Designing a helical minibinder against a RusA family nuclease

The starting design is a 63-residue minibinder that lays two helices against a site formed mostly by loops. Its target is a RusA family crossover junction endodeoxyribonuclease from Corynebacterium.

Target sequence: MTTFFIPGHPRPQGSKRHVGNGRMIESSKHLKPWRDKCIQVMRLQNKREPINAPVKVTAEFVMPRPKRIVNPYPYQGDLDKLQRCMGDAMEQAGVLTNDSRIVRWIADKRYAHPDEQPGAHIHITQIVA

Starting design: LEAMIEFLVSQQKVANAAMKEYERQGDLGEKWQLAKDIFNDLEDIVLELEPINDAEEARRRHQ

Co-folded model of the target and the binder:
Amino acid sequence: MTTFFIPGHPRPQGSKRHVGNGRMIESSKHLKPWRDKCIQVMRLQNKREPINAPVKVTAEFVMPRPKRIVNPYPYQGDLDKLQRCMGDAMEQAGVLTNDSRIVRWIADKRYAHPDEQPGAHIHITQIVA
Amino acid sequence: LEAMIEFLVSQQKVANAAMKEYERQGDLGEKWQLAKDIFNDLEDIVLELEPINDAEEARRRHQ
């Protein structure tokens, strides 16, 4: 069981914008700062060798809460793309040997409660066969 | 600053209504994606402005 909390504004990876001529670019200019934060925090908090075995990852993405929400759940940041960023970060931080070791995700996206710090809560459990 | 935030939130509501109408029509193409992008960009701006507005209100209370 490995647990992390990464404070910040979770940002999606792989969200592309069409810029004409059939080209696609990474649409989130905020991605690199968030991904670098994930890697940095996980490197500092991780006390284990990289896991080279099947894992379940439970992720709760806590998005910053505006005072006047329009919807009860945040539209910003497609959940699968938040997961993509986190998987890459876990690999680059040496928490996992490769993000292909993730065989099960349990993921949620929600607004922060008042006074709650936004960020990502990550729990990693090896799957015992 | 409060009035500017309120205006931006009102535009989020317009973008949200557009998204819901496109969804009702089954049209999840470029127009739907653009409305979603507008909504999300406005939310980022609102999130930036709210702490500044809160700081202004806090100073006013301590006069």

Binder helix 1 runs along target residues R68, V70, N71 and Y75. Helix 2 rests against the target's P64, P66, Y75, Q76 and Y111, and its acidic side chains pair with target R11, R17 and K67. Every structure and binding outcome described here is computed, not measured. Each step edits the best design so far, called the incumbent, and is judged against it.

1. Problem: How does the starting design respond to E43V/D44Q, both in helix 2? Solution: It is predicted to bind far worse, so neither edit is kept. Binder E43 lies against target P66 and Y111 and hydrogen-bonds to the latter, while binder D44 forms a salt bridge with target R11 and a hydrogen bond with Q76. The variant cannot be placed reliably. Removing two neighbouring carboxylates probably undermines these polar links, though the cost of each is unknown.

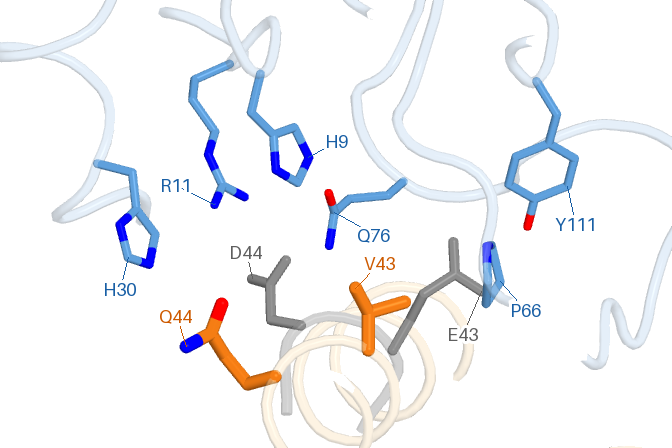
E43V/D44Q laid onto the earlier pose, with old side chains gray, new ones orange and target residues, including R11, P66, Q76 and Y111, blue. Here and below, any dashes link polar atoms that lie close in one sampled model; the discussion ignores those that don't recur across predictions.

2. Problem: What follows from F39W in helix 2? Solution: The edit is predicted to impair binding and is dropped. Binder F39 sits against target V70 and Y75, whereas the tryptophan variant has no dependable pose. The larger ring system may not fit the space that phenylalanine fills.

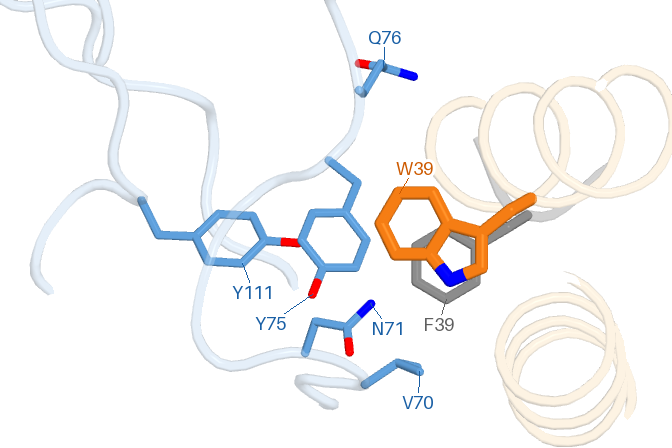
F39W beside target V70, N71, Y75, Q76 and Y111.

3. Problem: How does V9I/N16D/E43G, spanning both helices, compare with the incumbent? Solution: It is inferior by the score and is set aside. In the incumbent, binder V9 meets target R68, binder N16 touches target V70 and hydrogen-bonds to N71 and Y75, and binder E43 engages target P66 and Y111. The new arrangement is uncertain. Glycine removes a side chain and tends to loosen helices, but either of the other edits could contribute.

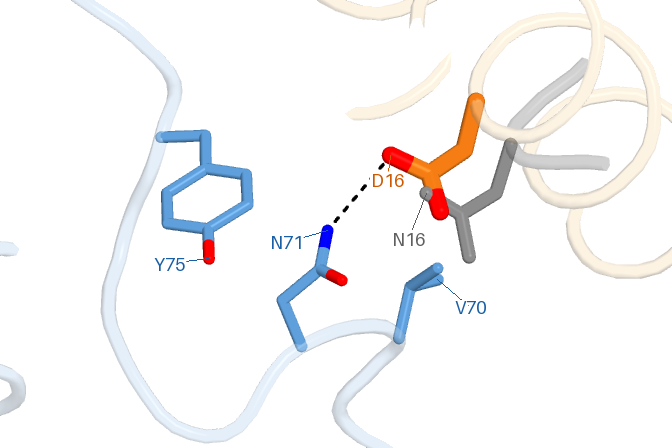
N16D near target V70, N71 and Y75.

4. Problem: What is the effect of E2K/N16F in helix 1? Solution: The pair is predicted to be neutral, and the starting design stays. Binder position 2 loses its salt bridge with target R68, while binder F16 trades hydrogen bonds for packing against target V70, N71 and Y75. Elsewhere some packing is lost, but binder E23 gains a hydrogen bond to target Y75 and binder D37 a salt bridge to target R17. Gains and losses may roughly cancel.

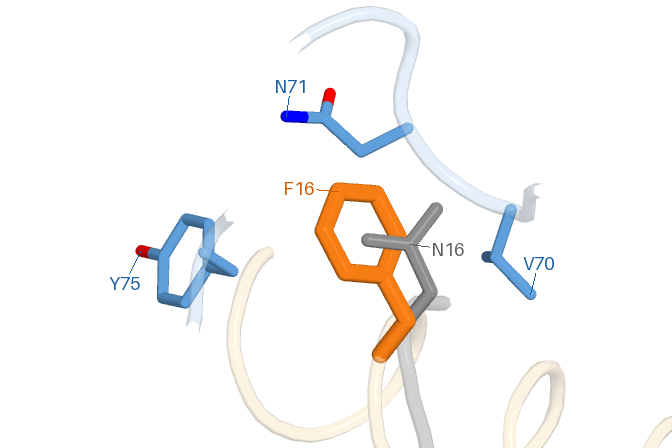
N16F with target V70, N71 and Y75.

5. Problem: E43Y/E50Y puts two tyrosines on helix 2. What happens? Solution: The variant is predicted to bind much worse and is discarded. Binder E43 had engaged target P66 and Y111, and binder E50 had lain along target P66 and K67, hydrogen-bonding to the K67 backbone. No trustworthy pose emerges. Two bulky rings may be hard to accommodate around the proline, but this step cannot separate their effects.

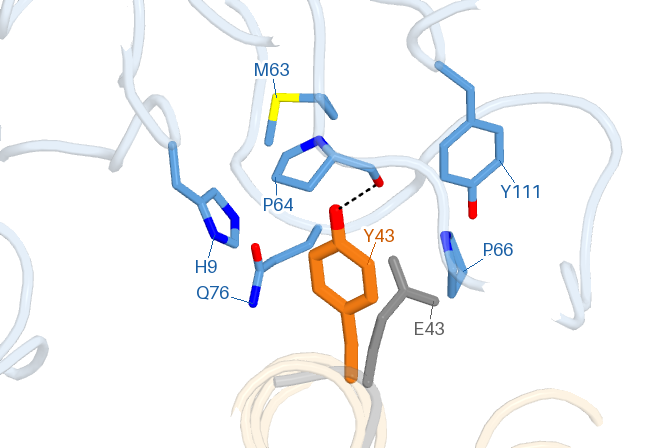
E43Y among target H9, P64, P66, Q76 and Y111.

6. Problem: How does K13R/V46A/D54Q, across both helices, fare? Solution: The combination is predicted to be deleterious, leaving the incumbent in place. Binder K13 had rested on target V70, binder V46 had grazed target P66, and binder D54 had paired with target K67. Glutamine cannot make that salt bridge, which is one possible cause, although the variant's contacts are unresolved.

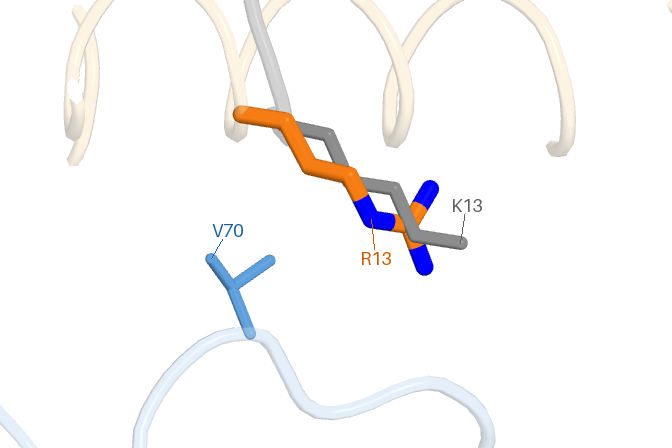
K13R next to target V70.

7. Problem: What does D44E, lengthening a helix 2 side chain by one carbon, do? Solution: It is predicted to improve binding and becomes the incumbent. Binder E44 keeps the salt bridge to target R11 but gives up the hydrogen bond to Q76. Binder K36 now touches target Y75, while binder N16 and N40 lose some hydrogen bonding. The contacts alone do not explain the gain; glutamate may reach the arginine more comfortably, and it generally suits helices better than aspartate.

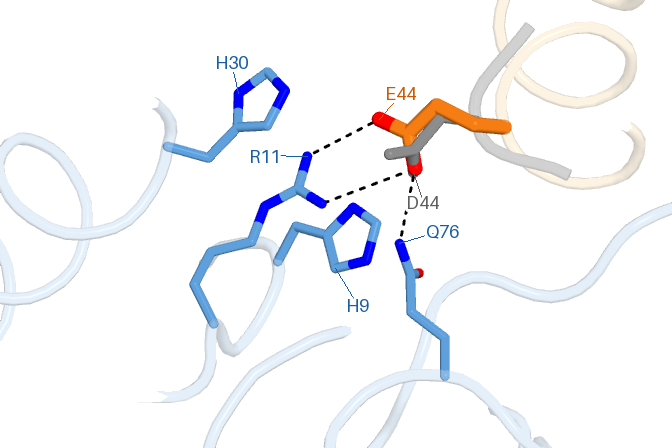
D44E with target H9, R11, H30 and Q76.

8. Problem: What comes of adding E6D/M19I in helix 1? Solution: The result is superior by the score, so both edits join E44 in the incumbent. Binder E6 had by now only brushed target R68, whereas D6 forms a salt bridge with it. Binder I19 lies against target Y75, as methionine did. Salt bridges from binder E2 to target R68 and from binder K36 to target D78 disappear. The benefit could come from the new charge pair, the less flexible isoleucine, or both.

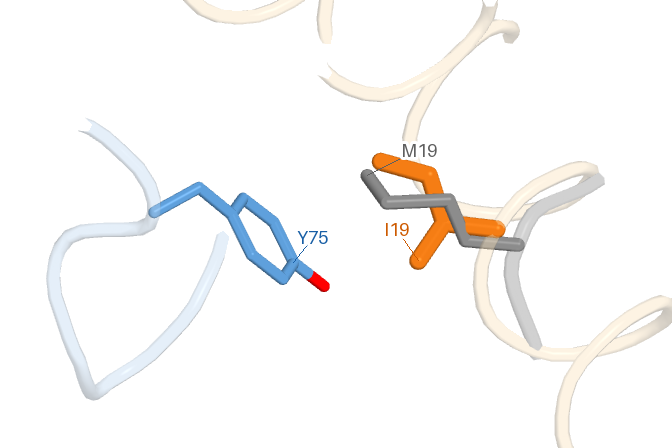
M19I beside target Y75.

9. Problem: How does the incumbent respond to D6W/K13L/F39N, involving both helices? Solution: These edits are predicted to impair binding severely, and none is kept. Binder W6 touches target R68 without the former charge pairing, and binder L13 still meets target V70. Binder N39 hydrogen-bonds to target N71 instead of covering V70 and Y75, and binder N16 also shifts from those two to N71. Losing this nonpolar cover is a plausible cause, as is losing the salt bridge.

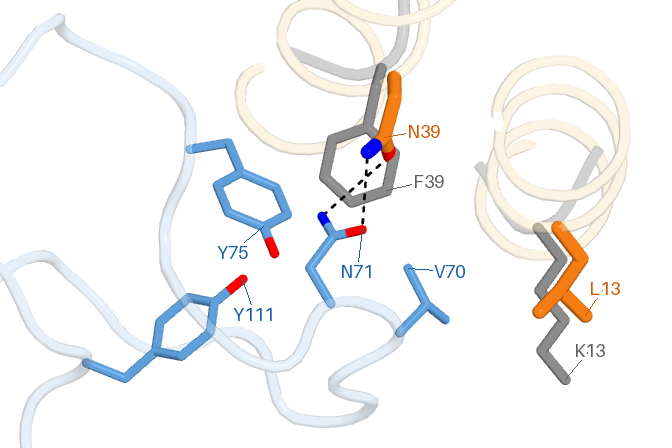
F39N and K13L near target V70, N71, Y75 and Y111.

10. Problem: What is the outcome of N40S in helix 2? Solution: The variant is predicted to bind about as well, and the incumbent retains N40. Serine preserves both the packing against target Q76 and the hydrogen bond to its backbone, losing only the contact with target Y75. That contact seems to contribute little from this position.

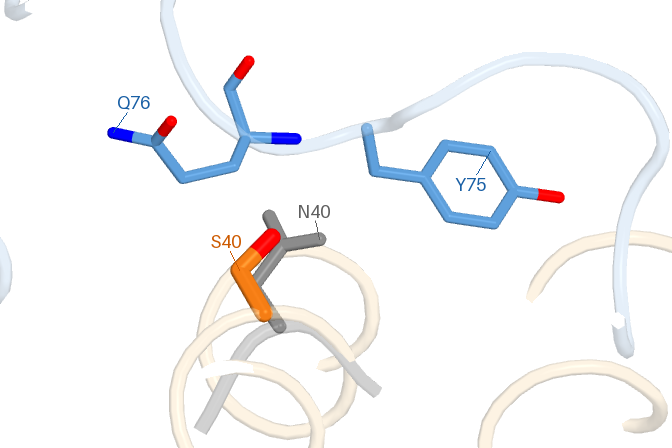
N40S alongside target Y75 and Q76.

11. Problem: What does E43Y in helix 2 do on its own? Solution: It is predicted to be strongly deleterious and is not adopted. The tyrosine keeps contact with target P66, reaches H9 and Q76, and hydrogen-bonds to the P64 backbone, but loses glutamate's links to Y111. Binder N16, I19 and K36 all lose contacts with target Y75. In this background, making room for the ring may pull the binder away from both target tyrosines.

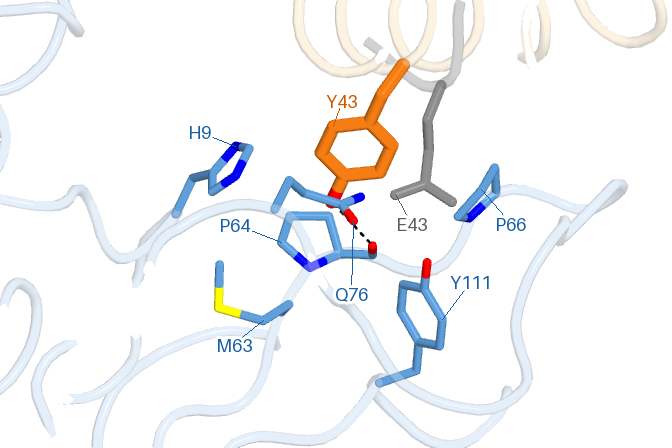
E43Y with target H9, M63, P64, P66, Q76 and Y111.

12. Problem: Where does K36R in helix 2 leave the design? Solution: It is about level by the score, so K36 stays. Binder R36 still leans on target Y75 and adds a salt bridge to target D78. That bridge appears to be worth little, consistent with its loss being tolerated in step 8.

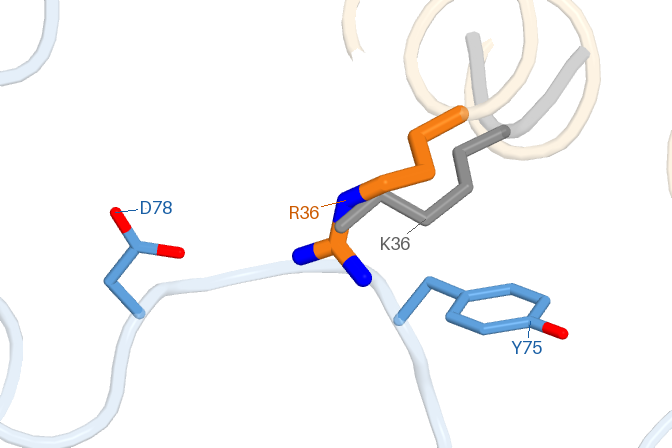
K36R near target Y75 and D78.

13. Problem: K20L/E50Y changes one residue in each helix. What is the result? Solution: This variant is far inferior by the score and is dropped. Binder K20 had only skimmed target N71 and Y75, whereas binder E50 had held target P66 and the K67 backbone. With no reliable pose to inspect, suspicion falls on E50Y, which also featured in step 5, but neither step isolates it.

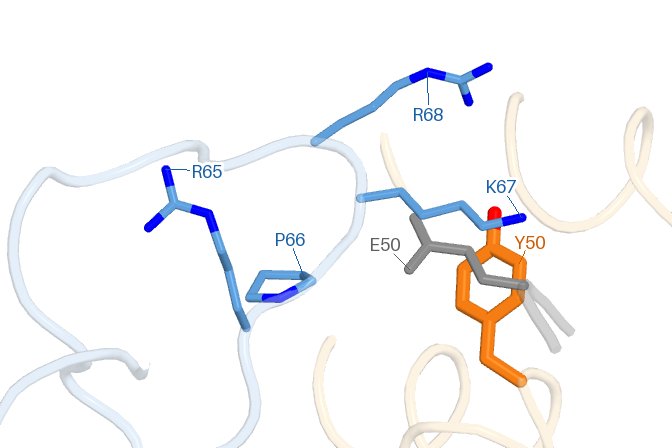
E50Y beside target R65, P66, K67 and R68.

14. Problem: What happens with K13P in helix 1? Solution: The design is predicted to bind far worse, and lysine is retained. Binder K13 lies against target V70, while the proline variant cannot be positioned with confidence. Proline lacks the backbone amide hydrogen needed within a helix, so it probably distorts the stretch that also presents binder Q12 and N16 to that valine.

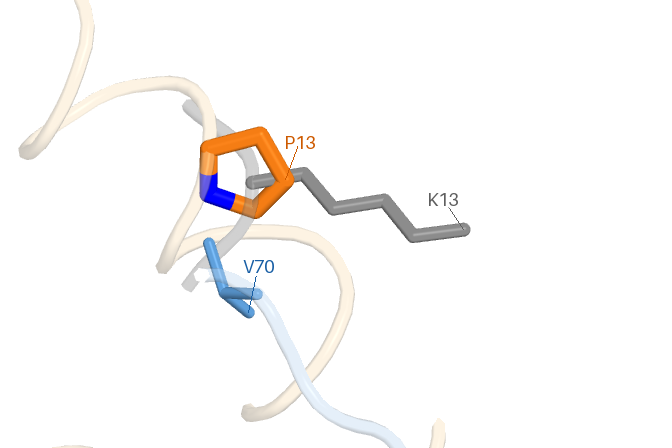
K13P with target V70.

15. Problem: How does Q33D in helix 2 compare? Solution: The edit is predicted to be neutral and is not carried forward. Neither glutamine nor aspartate makes a lasting contact with the target, which probably explains why the added charge matters so little.

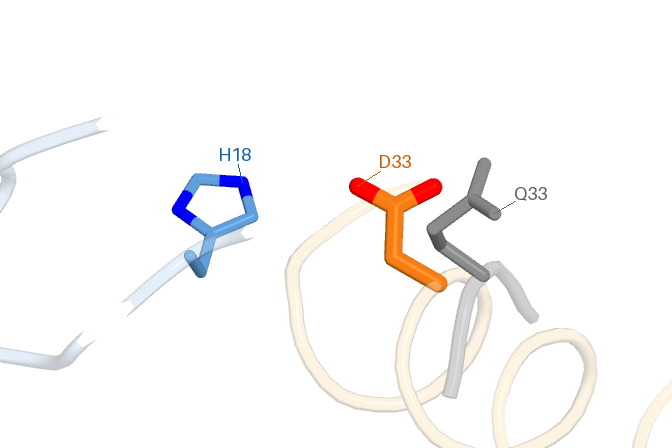
Q33D and target H18.

16. Problem: What is the effect of D6W/Q12L/E44Q, spread over both helices? Solution: The set is predicted to impair binding greatly, and the incumbent stands. Binder D6 and E44 had paired with target R68 and R11 respectively, and binder Q12 had touched target V70. The variant's placement is uncertain. Removing the partners of two arginines is a reasonable explanation, though no single edit can be blamed.

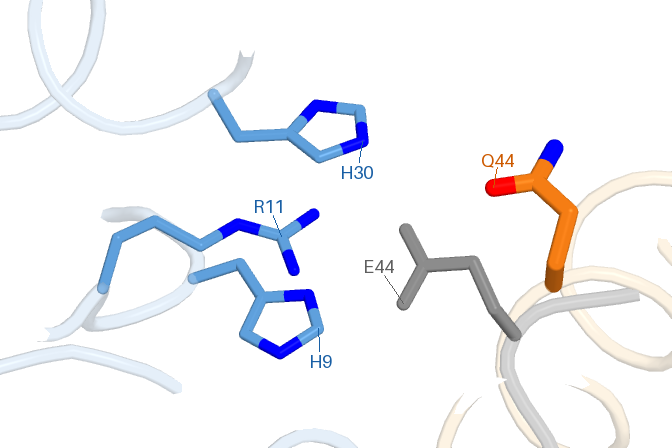
E44Q laid onto the earlier pose, near target H9, R11 and H30.

17. Problem: How does K36I/E50Q/D54E, all in helix 2, turn out? Solution: The variant is predicted to bind much worse and is rejected. Binder I36 scarcely reaches target Y75, and binder E54 loses the salt bridge to target K67. Binder Q50 keeps the old contacts with target P66 and K67, but binder E43 slips off that proline. Weaker attraction to K67 may matter, since one nearby acid is neutralised and the other disengages.

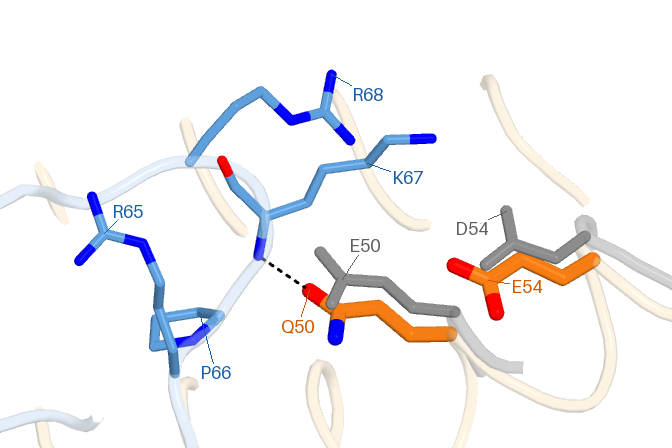
E50Q and D54E along target R65, P66, K67 and R68.

18. Problem: What follows from D6M/E43Y/V46I, across both helices? Solution: The combination is predicted to bind better and becomes the incumbent. Binder M6 packs against target R68 in place of a salt bridge, and binder E2 resumes pairing with that arginine. Binder I46, like valine, only grazes target P66. Binder Y43 meets target H9, P66, Q76 and the P64 backbone as in step 11, but now also touches Y111, and the binder's contacts with target Y75 survive. Binder E44 gains a hydrogen bond to target Q76. Since E43Y alone was strongly unfavourable, one or both companion edits apparently help the ring fit, although the contacts do not show how.

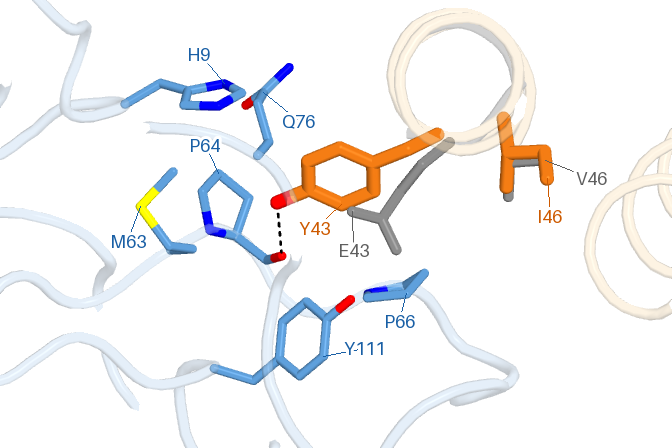
E43Y and V46I among target H9, P64, P66, Q76 and Y111.

The best design overall comes from step 18. It carries E6M/M19I/E43Y/D44E/V46I relative to the start, is predicted to bind far better than the starting design, and has a confidently modelled interface.

Final design: LEAMIMFLVSQQKVANAAIKEYERQGDLGEKWQLAKDIFNDLYEIILELEPINDAEEARRRHQ

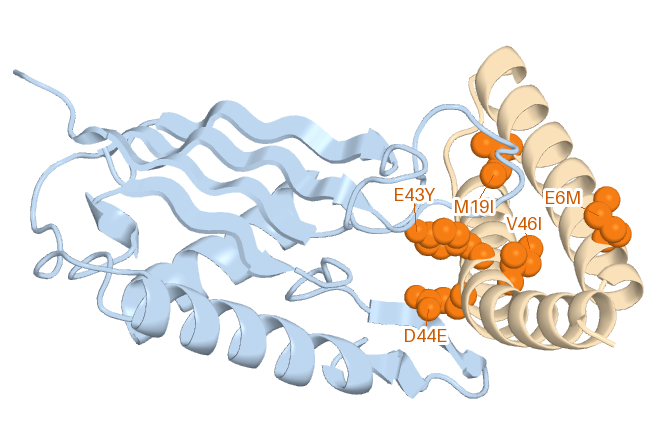
The whole final complex, with the target pale blue, the binder pale orange and side chains that differ from the start as orange spheres.

The predictions favor a binder that covers target V70 and Y75 with nonpolar surface from two intact helices. Binder F39 touches both, supported by Q12, K13, N16, I19 and K36. Phenylalanine is preferred to tryptophan at position 39, and asparagine there fares badly in combination. Proline at position 13 should be avoided.

Around that patch, the predictions favor acids facing the target's basic residues: binder E44 for target R11, D41 for R17, E2 for R68, and E50 and D54 for K67. Glutamate outperforms aspartate at position 44. Every variant that removes the charge at binder position 44, 50 or 54 is predicted to bind worse, though always alongside other edits. Binder positions 33, 36 and 40 tolerate aspartate, arginine and serine respectively, with no clear gain.

Binder position 43 appears to need a side chain that engages both target P66 and Y111 without disturbing the contacts at Y75. Glutamate does this, while combinations containing valine or glycine there fare poorly. The predictions favor tyrosine only in the design that also carries M6 and I46, so those three residues are best kept together.